# Reading a nanobody interface with Trp repressor-binding protein

The target was the Trp repressor-binding protein from *Lactobacillus*.

Target sequence: MKKLIAHYSWSGTTKKAAQKLAKKEGADLLEITVPGHVYELGMRQVADLAISQLDNNEYPVIAHDQVPLVSYDQIIVAAPVWSGEPAVPAYSFLNANFPGFYNSMSKKPTITAFFEV

Starting nanobody, numbered sequentially: QVQLVESGGGLVQAGGSLRLSCAASGFTFRVNAMGWYRQAPGKQRELVAAIMAGGGADYADFVKGRFTISRGNAKNTVYLQMNSLSVEDTAVYYCATERIRLSRGKATEYWGQGTQVTVSS

Folding the sequences together gives this model.
Amino acid sequence: MKKLIAHYSWSGTTKKAAQKLAKKEGADLLEITVPGHVYELGMRQVADLAISQLDNNEYPVIAHDQVPLVSYDQIIVAAPVWSGEPAVPAYSFLNANFPGFYNSMSKKPTITAFFEV
Amino acid sequence: QVQLVESGGGLVQAGGSLRLSCAASGFTFRVNAMGWYRQAPGKQRELVAAIMAGGGADYADFVKGRFTISRGNAKNTVYLQMNSLSVEDTAVYYCATERIRLSRGKATEYWGQGTQVTVSS
């Protein structure tokens, strides 16, 4: 079973958790970053921005290495929780690569969420 | 507010070609996958092609080499180049995108108004 952990970390906590989980599960790691210092803010300001972005469909541009995502059996998306939602960069990743209408065209990895502060 | 506006449809003879365009606004286009659907009269709407934000594309089985989906992120536009058209391709063609919200359990779907493609024999 081929596994990938795609992770976004704001404070470094999710990155540490993803690295630990990757060792436990024998998974590859994919780091998701946000160029442009978008979330270099205090926690309250990040939470307010996240709500606004979700309400206005304004997802951040993300960066990550190009890997053959469809070659994995499972992709774990790891991110902190902001205002009761996964951190917005996790949604950028999901919307970029795993839209719901894609299910009808090809087999896709199982997507599992893992959220940490 | 998400808006998708299709253009480029029309009447074409069998064996001919058309290029469809879809102008997008109201969301961060370059980080979203985009899709083309079609609906013929009396038929269910069906996926034709999808393109990921990174440029990877997938096609329905019936397309098999005749159509090409592409995107221009600088213009917030997705394209469908349609070659070797047949009467069976006659349909309204729709541009679409989806937004996944895990807390809601399903994607929100966004659609354009469609552009008619009519293939004459």
């Amino acid at each position: 079973m081929k596994k990938l952990i795609a992770h976004y970390s704001w404070s470094g906590t999710t990155k540490k958790a993803a690295q630990k989980l990757a060792k436990k599960e024998g998974a590859d790691l994919l780091e998701i970053t946000v160029p442009g210092h978008v979330y270099e803010l205090g926690m309250r300001q990040v939470a307010d921005l996240a709500i606004s972005q979700l309400d206005n469909n304004e997802y951040p541009v993300i960066a990550h290495d190009q890997v053959p995502l469809v070659s994995y059996d499972q992709i774990i998306v790891a991110a902190p929780v902001w205002s009761g939602e996964p951190a917005v960069p996790a949604y950028s990743f999901l919307n970029a690569n795993f839209p719901g209408f894609y299910n009808s065209m090809s087999k896709k990895p199982t997507i599992t969420a893992f959220f940490e502060v | 507010q998400v808006q998708l506006v299709e253009s480029g449809g029309g009447l074409v003879q069998a064996g001919g070609s058309l290029r469809l365009s879809c102008a997008a606004s109201g969301f961060t286009f370059r980080v979203n996958a985009m899709g083309w659907y079609r609906q013929a009269p009396g038929k269910q709407r069906e996926l034709v092609a999808a393109i990921m934000a990174g440029g990877g594309a997938d096609y329905a089985d019936f397309v098999k080499g005749r159509f090409t989906i592409s995107r221009g992120n600088a213009k917030n536009t997705v394209y469908l180049q349609m070659n070797s058209l047949s009467v069976e391709d006659t349909a309204v063609y729709y541009c679409a995108t989806e937004r996944i919200r895990l807390s809601r359990g399903k994607a929100t779907e966004y659609w354009g108004q469609g552009t008619q493609v009519t293939v004459s024999s």

Nothing was measured in a lab: structures and outcomes alike were computer predictions.

## The binder's loops along target residues 95 to 102

Trial 1 changed the binder's N to D at position 32, and the modelled interaction got weaker. In CDR1, N32 had only grazed target Y59, N95 and A96. The variant could not be placed reliably, so a penalty for bringing negative charge to this edge was only a guess.

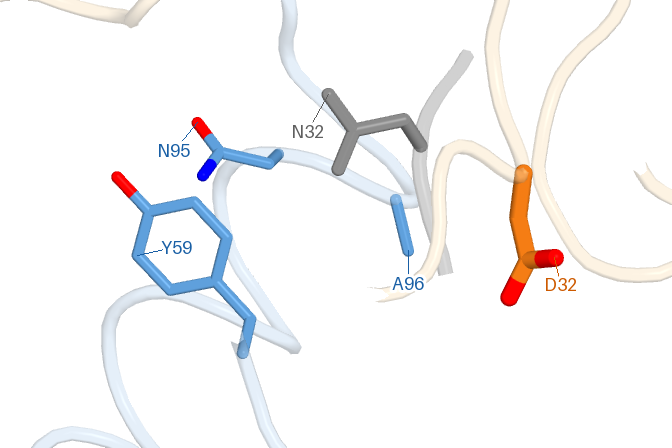
N to D at position 32 is overlaid on the earlier pose, with the old side chain gray, the new one orange, and target Y59, N95 and A96 blue. These views use one predicted model apiece and draw its polar contacts as dashes; the discussion ignores those that don't recur across predictions.

Trial 2 combined A to E at position 33 with R to L at position 101, which weakened the modelled interaction. CDR1's A33 had made a backbone hydrogen bond with target N95 and rested on P99. CDR3's R101 had lain against target L54 and formed a salt bridge with E85. Crowding the first site or removing the charge at the second could have hurt, but no dependable pose emerged.

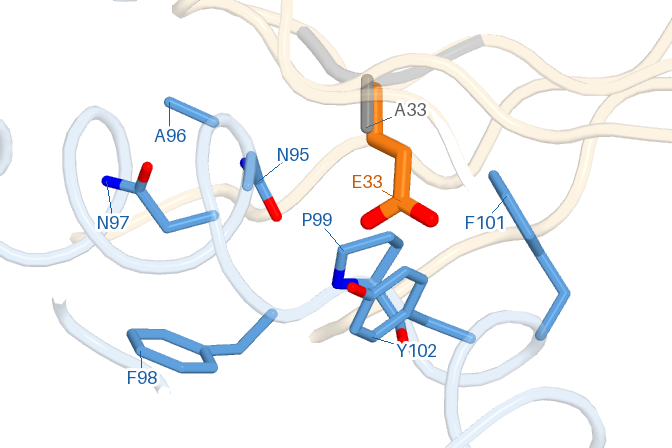
A to E at position 33 is overlaid on the earlier pose, near target N95, P99 and F101.

In trial 3, M to Y at position 52 and R to Y at position 101 gave a weaker modelled interaction. The flexible M52 of CDR2 had fitted against target N97, P99 and Y102. Tyrosine put a rigid ring there, and at position 101 it could not keep the salt bridge. The pose was uncertain, and neither edit could be blamed alone.

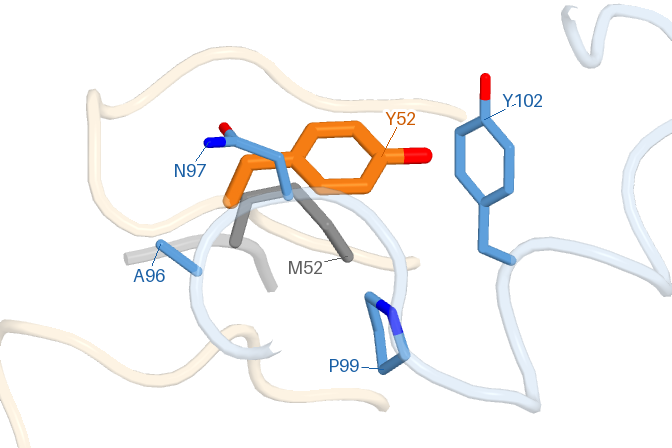
M to Y at position 52 is shown with target A96, N97, P99 and Y102.

Trial 4 paired V to T at position 31 with E to G at position 98, leaving the modelled interaction about the same. Like valine, the similarly shaped T31 in CDR1 touched target V61 and bonded to the backbone of A96. In CDR3, glycine gave up E98's hydrogen bonds to the backbone of target G100 and F101, and some packing elsewhere disappeared. Those bonds may have been worth little, unless threonine offset their loss. Neither edit was kept.

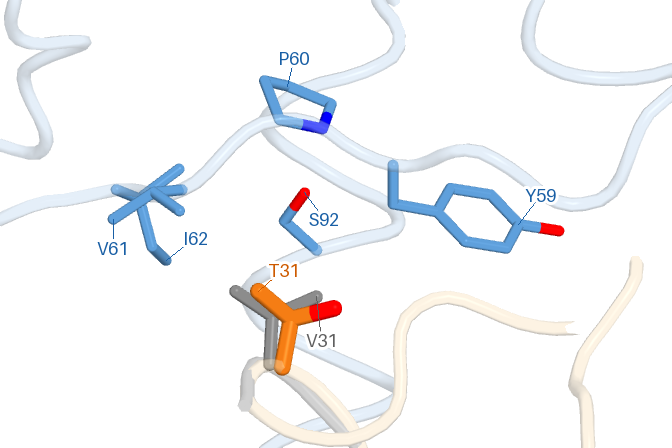
V to T at position 31 is shown with target Y59, P60 and V61.

## The surface around target F101 and Y102

With G to W at position 35 in trial 5, the modelled interaction became weaker. This glycine at the end of CDR1 had just reached target F101. No trustworthy pose was found, perhaps because the site had no room for so large a ring system.

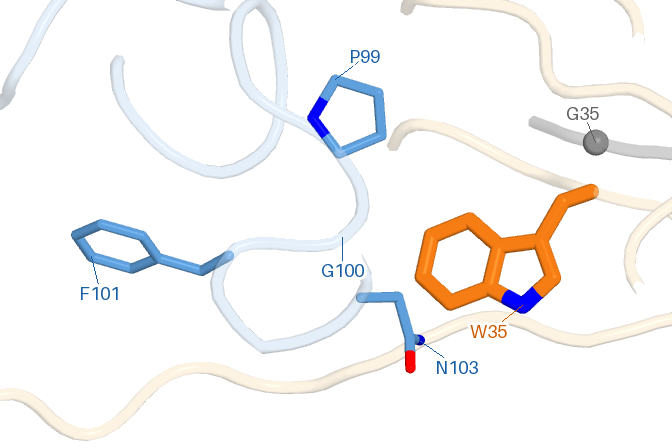
G to W at position 35 is shown with target P99, G100 and F101.

Trial 6, M to W at position 52, weakened the modelled interaction and left the binder's placement unresolved. Both aromatic replacements had now fared poorly, although tyrosine had come with another edit. The surface formed by target N97, P99 and Y102 seemed to suit a slender, adaptable chain.

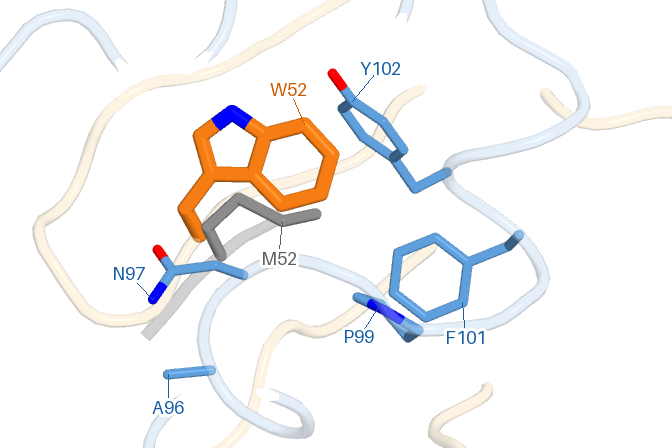
M to W at position 52 is shown with target N97, P99 and Y102.

Trial 7 changed D to E at position 58, and the modelled interaction held roughly steady. The longer CDR2 side chain still touched target M105 but lost its hydrogen bond and packing with Y102, while binder R99 lost its bond to target L54. These contacts appeared dispensable. The starting nanobody remained the best design so far.

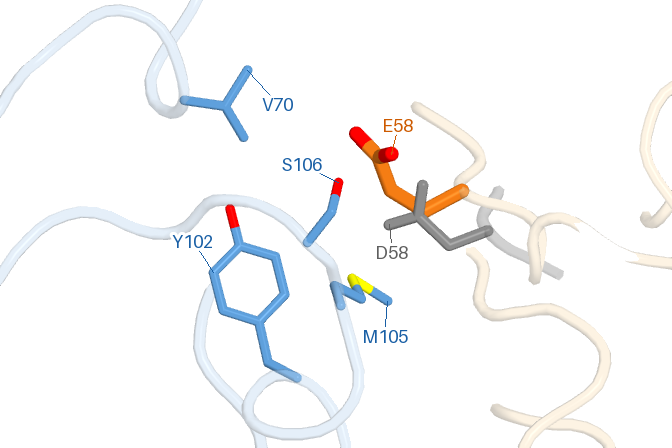
D to E at position 58 is shown with target Y102 and M105.

## The base of CDR3 and the neighboring CDR1

Trial 8 introduced E to P at position 98 and A to P at position 107, and the modelled interaction got stronger. Where binder E98 had bonded to target G100 and F101, P98 lay against N95 and F98. Binder position 107, previously without a lasting contact, also met target F98. Proline rings pack well on aromatic rings and restrict loop motion, either of which may have helped. Elsewhere, binder A33 and M52 gained contact with target F101, while binder T28 and V31 lost hydrogen bonds. Both prolines were carried forward.

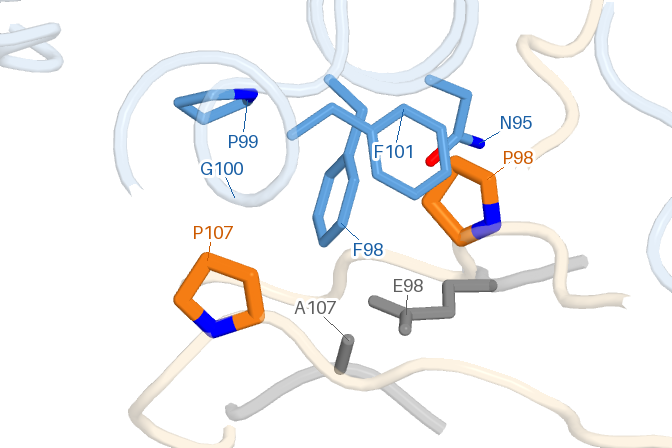
E to P at position 98 and A to P at position 107 are shown with target N95, F98 and F101.

In trial 9, R to E at position 30 and G to E at position 35 made the modelled interaction weaker. The original CDR1 residues had only brushed target V61 and F101, respectively. An acid beside a phenyl ring might have been costly to bury, but the paired edits and uncertain pose left the cause open.

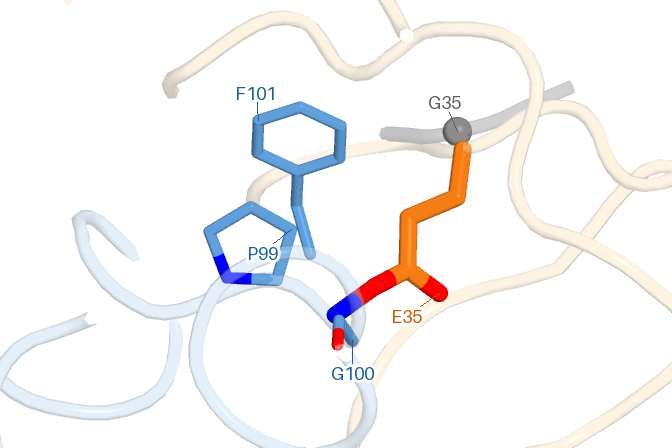
G to E at position 35 is shown with target P99, G100 and F101.

Trial 10 combined N to D at position 32 with E to D at position 109, and the modelled interaction became far weaker. Binder N32 had lightly touched target N95 and A96, while E109 in CDR3 had leaned on target F98. There was no reliable pose to inspect. Aspartate at position 32 had already hurt alone, and shortening E109 may have cost packing as well.

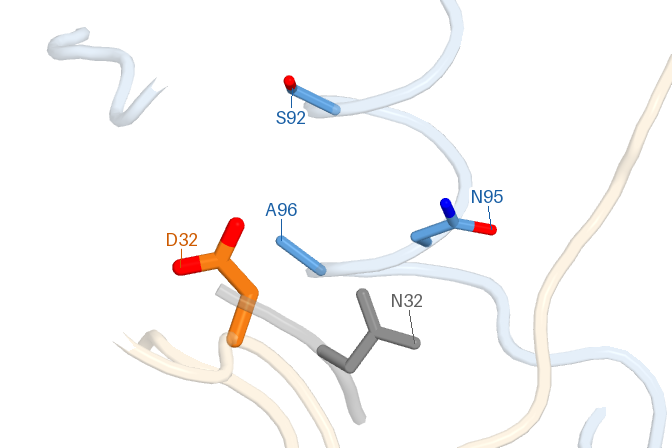
N to D at position 32 is shown with target S92, N95 and A96.

Trial 11 combined N to H at position 32 with G to I at position 56, and the modelled interaction became far stronger. The binder's histidine ring settled against target Y59 and N95, replacing asparagine's glancing contacts. Binder T28 and V31 regained hydrogen bonds to target Y59 and A96, and binder D58 reached target K107, although binder I100 lost its bond to target N95. I56 in CDR2 made no lasting contact. Histidine therefore looked the likelier cause, but it was never tested alone. Both edits were kept.

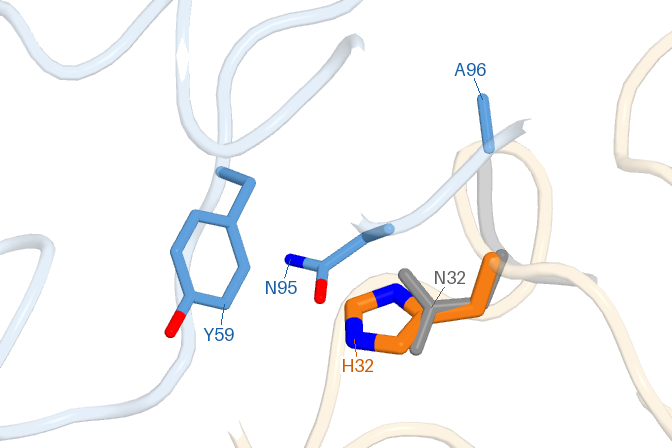
N to H at position 32 is shown with target Y59, N95 and A96.

## CDR3 between target E85 and F98

Trial 12 changed R to F at position 101, giving a far weaker modelled interaction. In the best design so far, this arginine had touched target L54 and formed salt bridges with D55 and E85. The variant could not be placed with confidence. Every uncharged replacement here had accompanied a loss, and this isolated edit suggested that the acidic patch needed a positive partner.

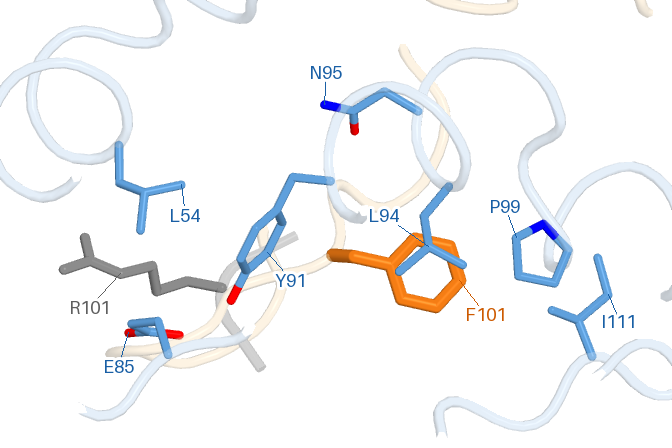
R to F at position 101 is overlaid on the earlier pose, near target L54, E85 and Y91.

After P to E at position 98 in trial 13, the modelled interaction was far weaker. Glutamate left target N95 and F98 for P99, G100 and F101, bonding to the backbone of G100. Binder R99 gained hydrogen bonds too, but binder D58 lost its salt bridge with target K107. Because P107 stayed, the reversal showed that P98 itself mattered in this background. Its packing or rigidity apparently outweighed the added hydrogen bonds.

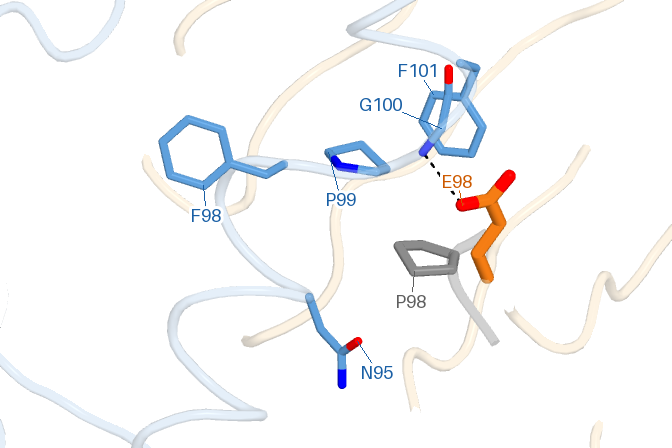
P to E at position 98 is shown with target N95, F98, G100 and F101.

Trial 14, T to W at position 108, greatly weakened the modelled interaction. The binder's threonine had scarcely reached target F98. Tryptophan may have disturbed the loop between P107 and E109, but without a credible pose the contacts could not explain the loss.

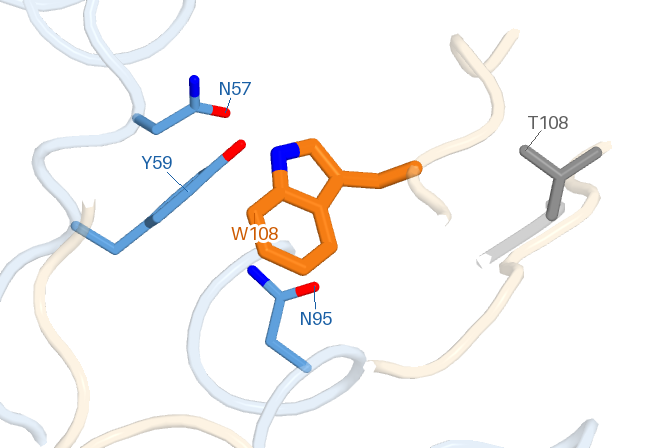
T to W at position 108 is overlaid on the earlier pose, near target N57, Y59 and N95.

## Target V61 and the helix carrying Y91

Trial 15 changed V to T at position 31, and the modelled interaction grew stronger. Threonine preserved the contact with target V61 and the backbone bond with A96, while the binder's framework Y37 gained a hydrogen bond to target S104. The local contacts did not explain the gain. The same edit had brought no benefit in trial 4, with a partner edit and a different background. This time it was carried forward.

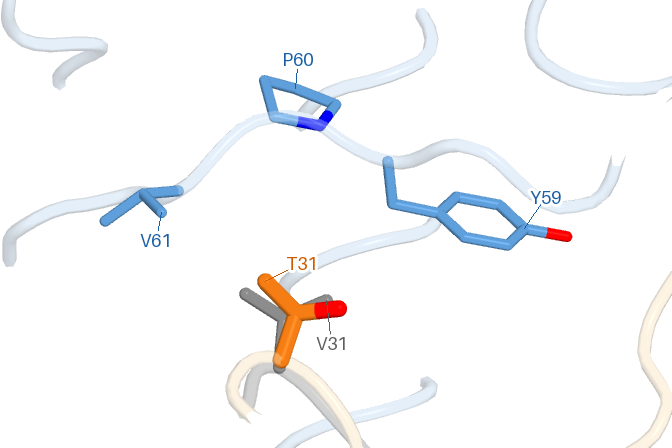
V to T at position 31 is shown with target Y59, P60 and V61.

In trial 16, M to K at position 34 and I to Y at position 100 left the modelled interaction far weaker. Binder Y100 kept isoleucine's contacts with target Y91, L94 and F98, and added hydrogen bonds to N95 and F98. K34, like M34, hardly touched the target, but binder A33, L47 and A50 all lost their packing against target F101. Position 34 usually points into a nanobody's core, so a buried charge may have distorted this face, though the edits were not separated.

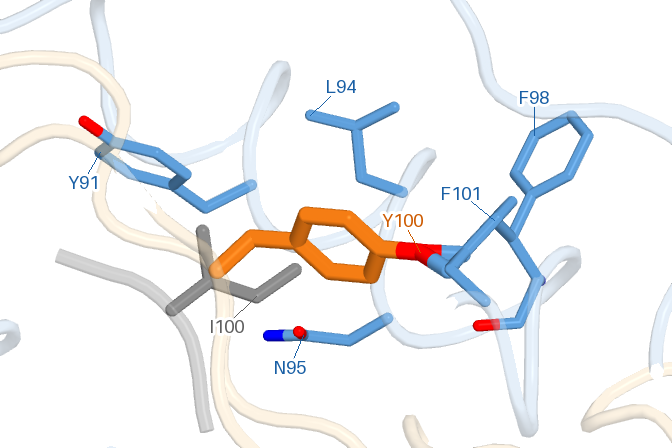
I to Y at position 100 is shown with target Y91, L94, N95 and F98.

## What this target wanted from a binder

The overall best design came from trial 15, with a modelled interaction far stronger than at the start. It carried T31, H32, I56, P98 and P107.

Final sequence: QVQLVESGGGLVQAGGSLRLSCAASGFTFRTHAMGWYRQAPGKQRELVAAIMAGGIADYADFVKGRFTISRGNAKNTVYLQMNSLSVEDTAVYYCATPRIRLSRGKPTEYWGQGTQVTVSS

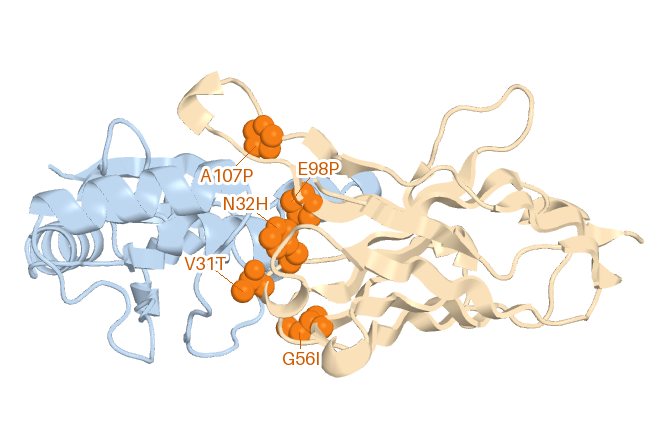
The whole final complex is shown with the target pale blue, the binder pale orange and the side chains that differ from the start as orange spheres.

In CDR3, the predictions favored a positive arginine at position 101, facing target D55 and E85, and proline at position 98, against target F98. Binder I100, P107 and E109 also surrounded that ring, while the unedited L102 supplied nonpolar contact with target P86, Y91 and F115.

In CDR1, they favored threonine at position 31 and, with I56 alongside, histidine at position 32 against target Y59 and N95. The binder's small A33 and A50 joined Y37 and L47 around target F101, and flexible M52 suited target N97 and Y102.

The predictions disfavored aspartate at position 32, tryptophan at positions 35, 52 and 108, and loss of the charge at position 101. New charges at positions 33 to 35 also looked unpromising, though they were tested only in paired edits. Extra hydrogen bonds alone were a poor guide to a stronger modelled interaction.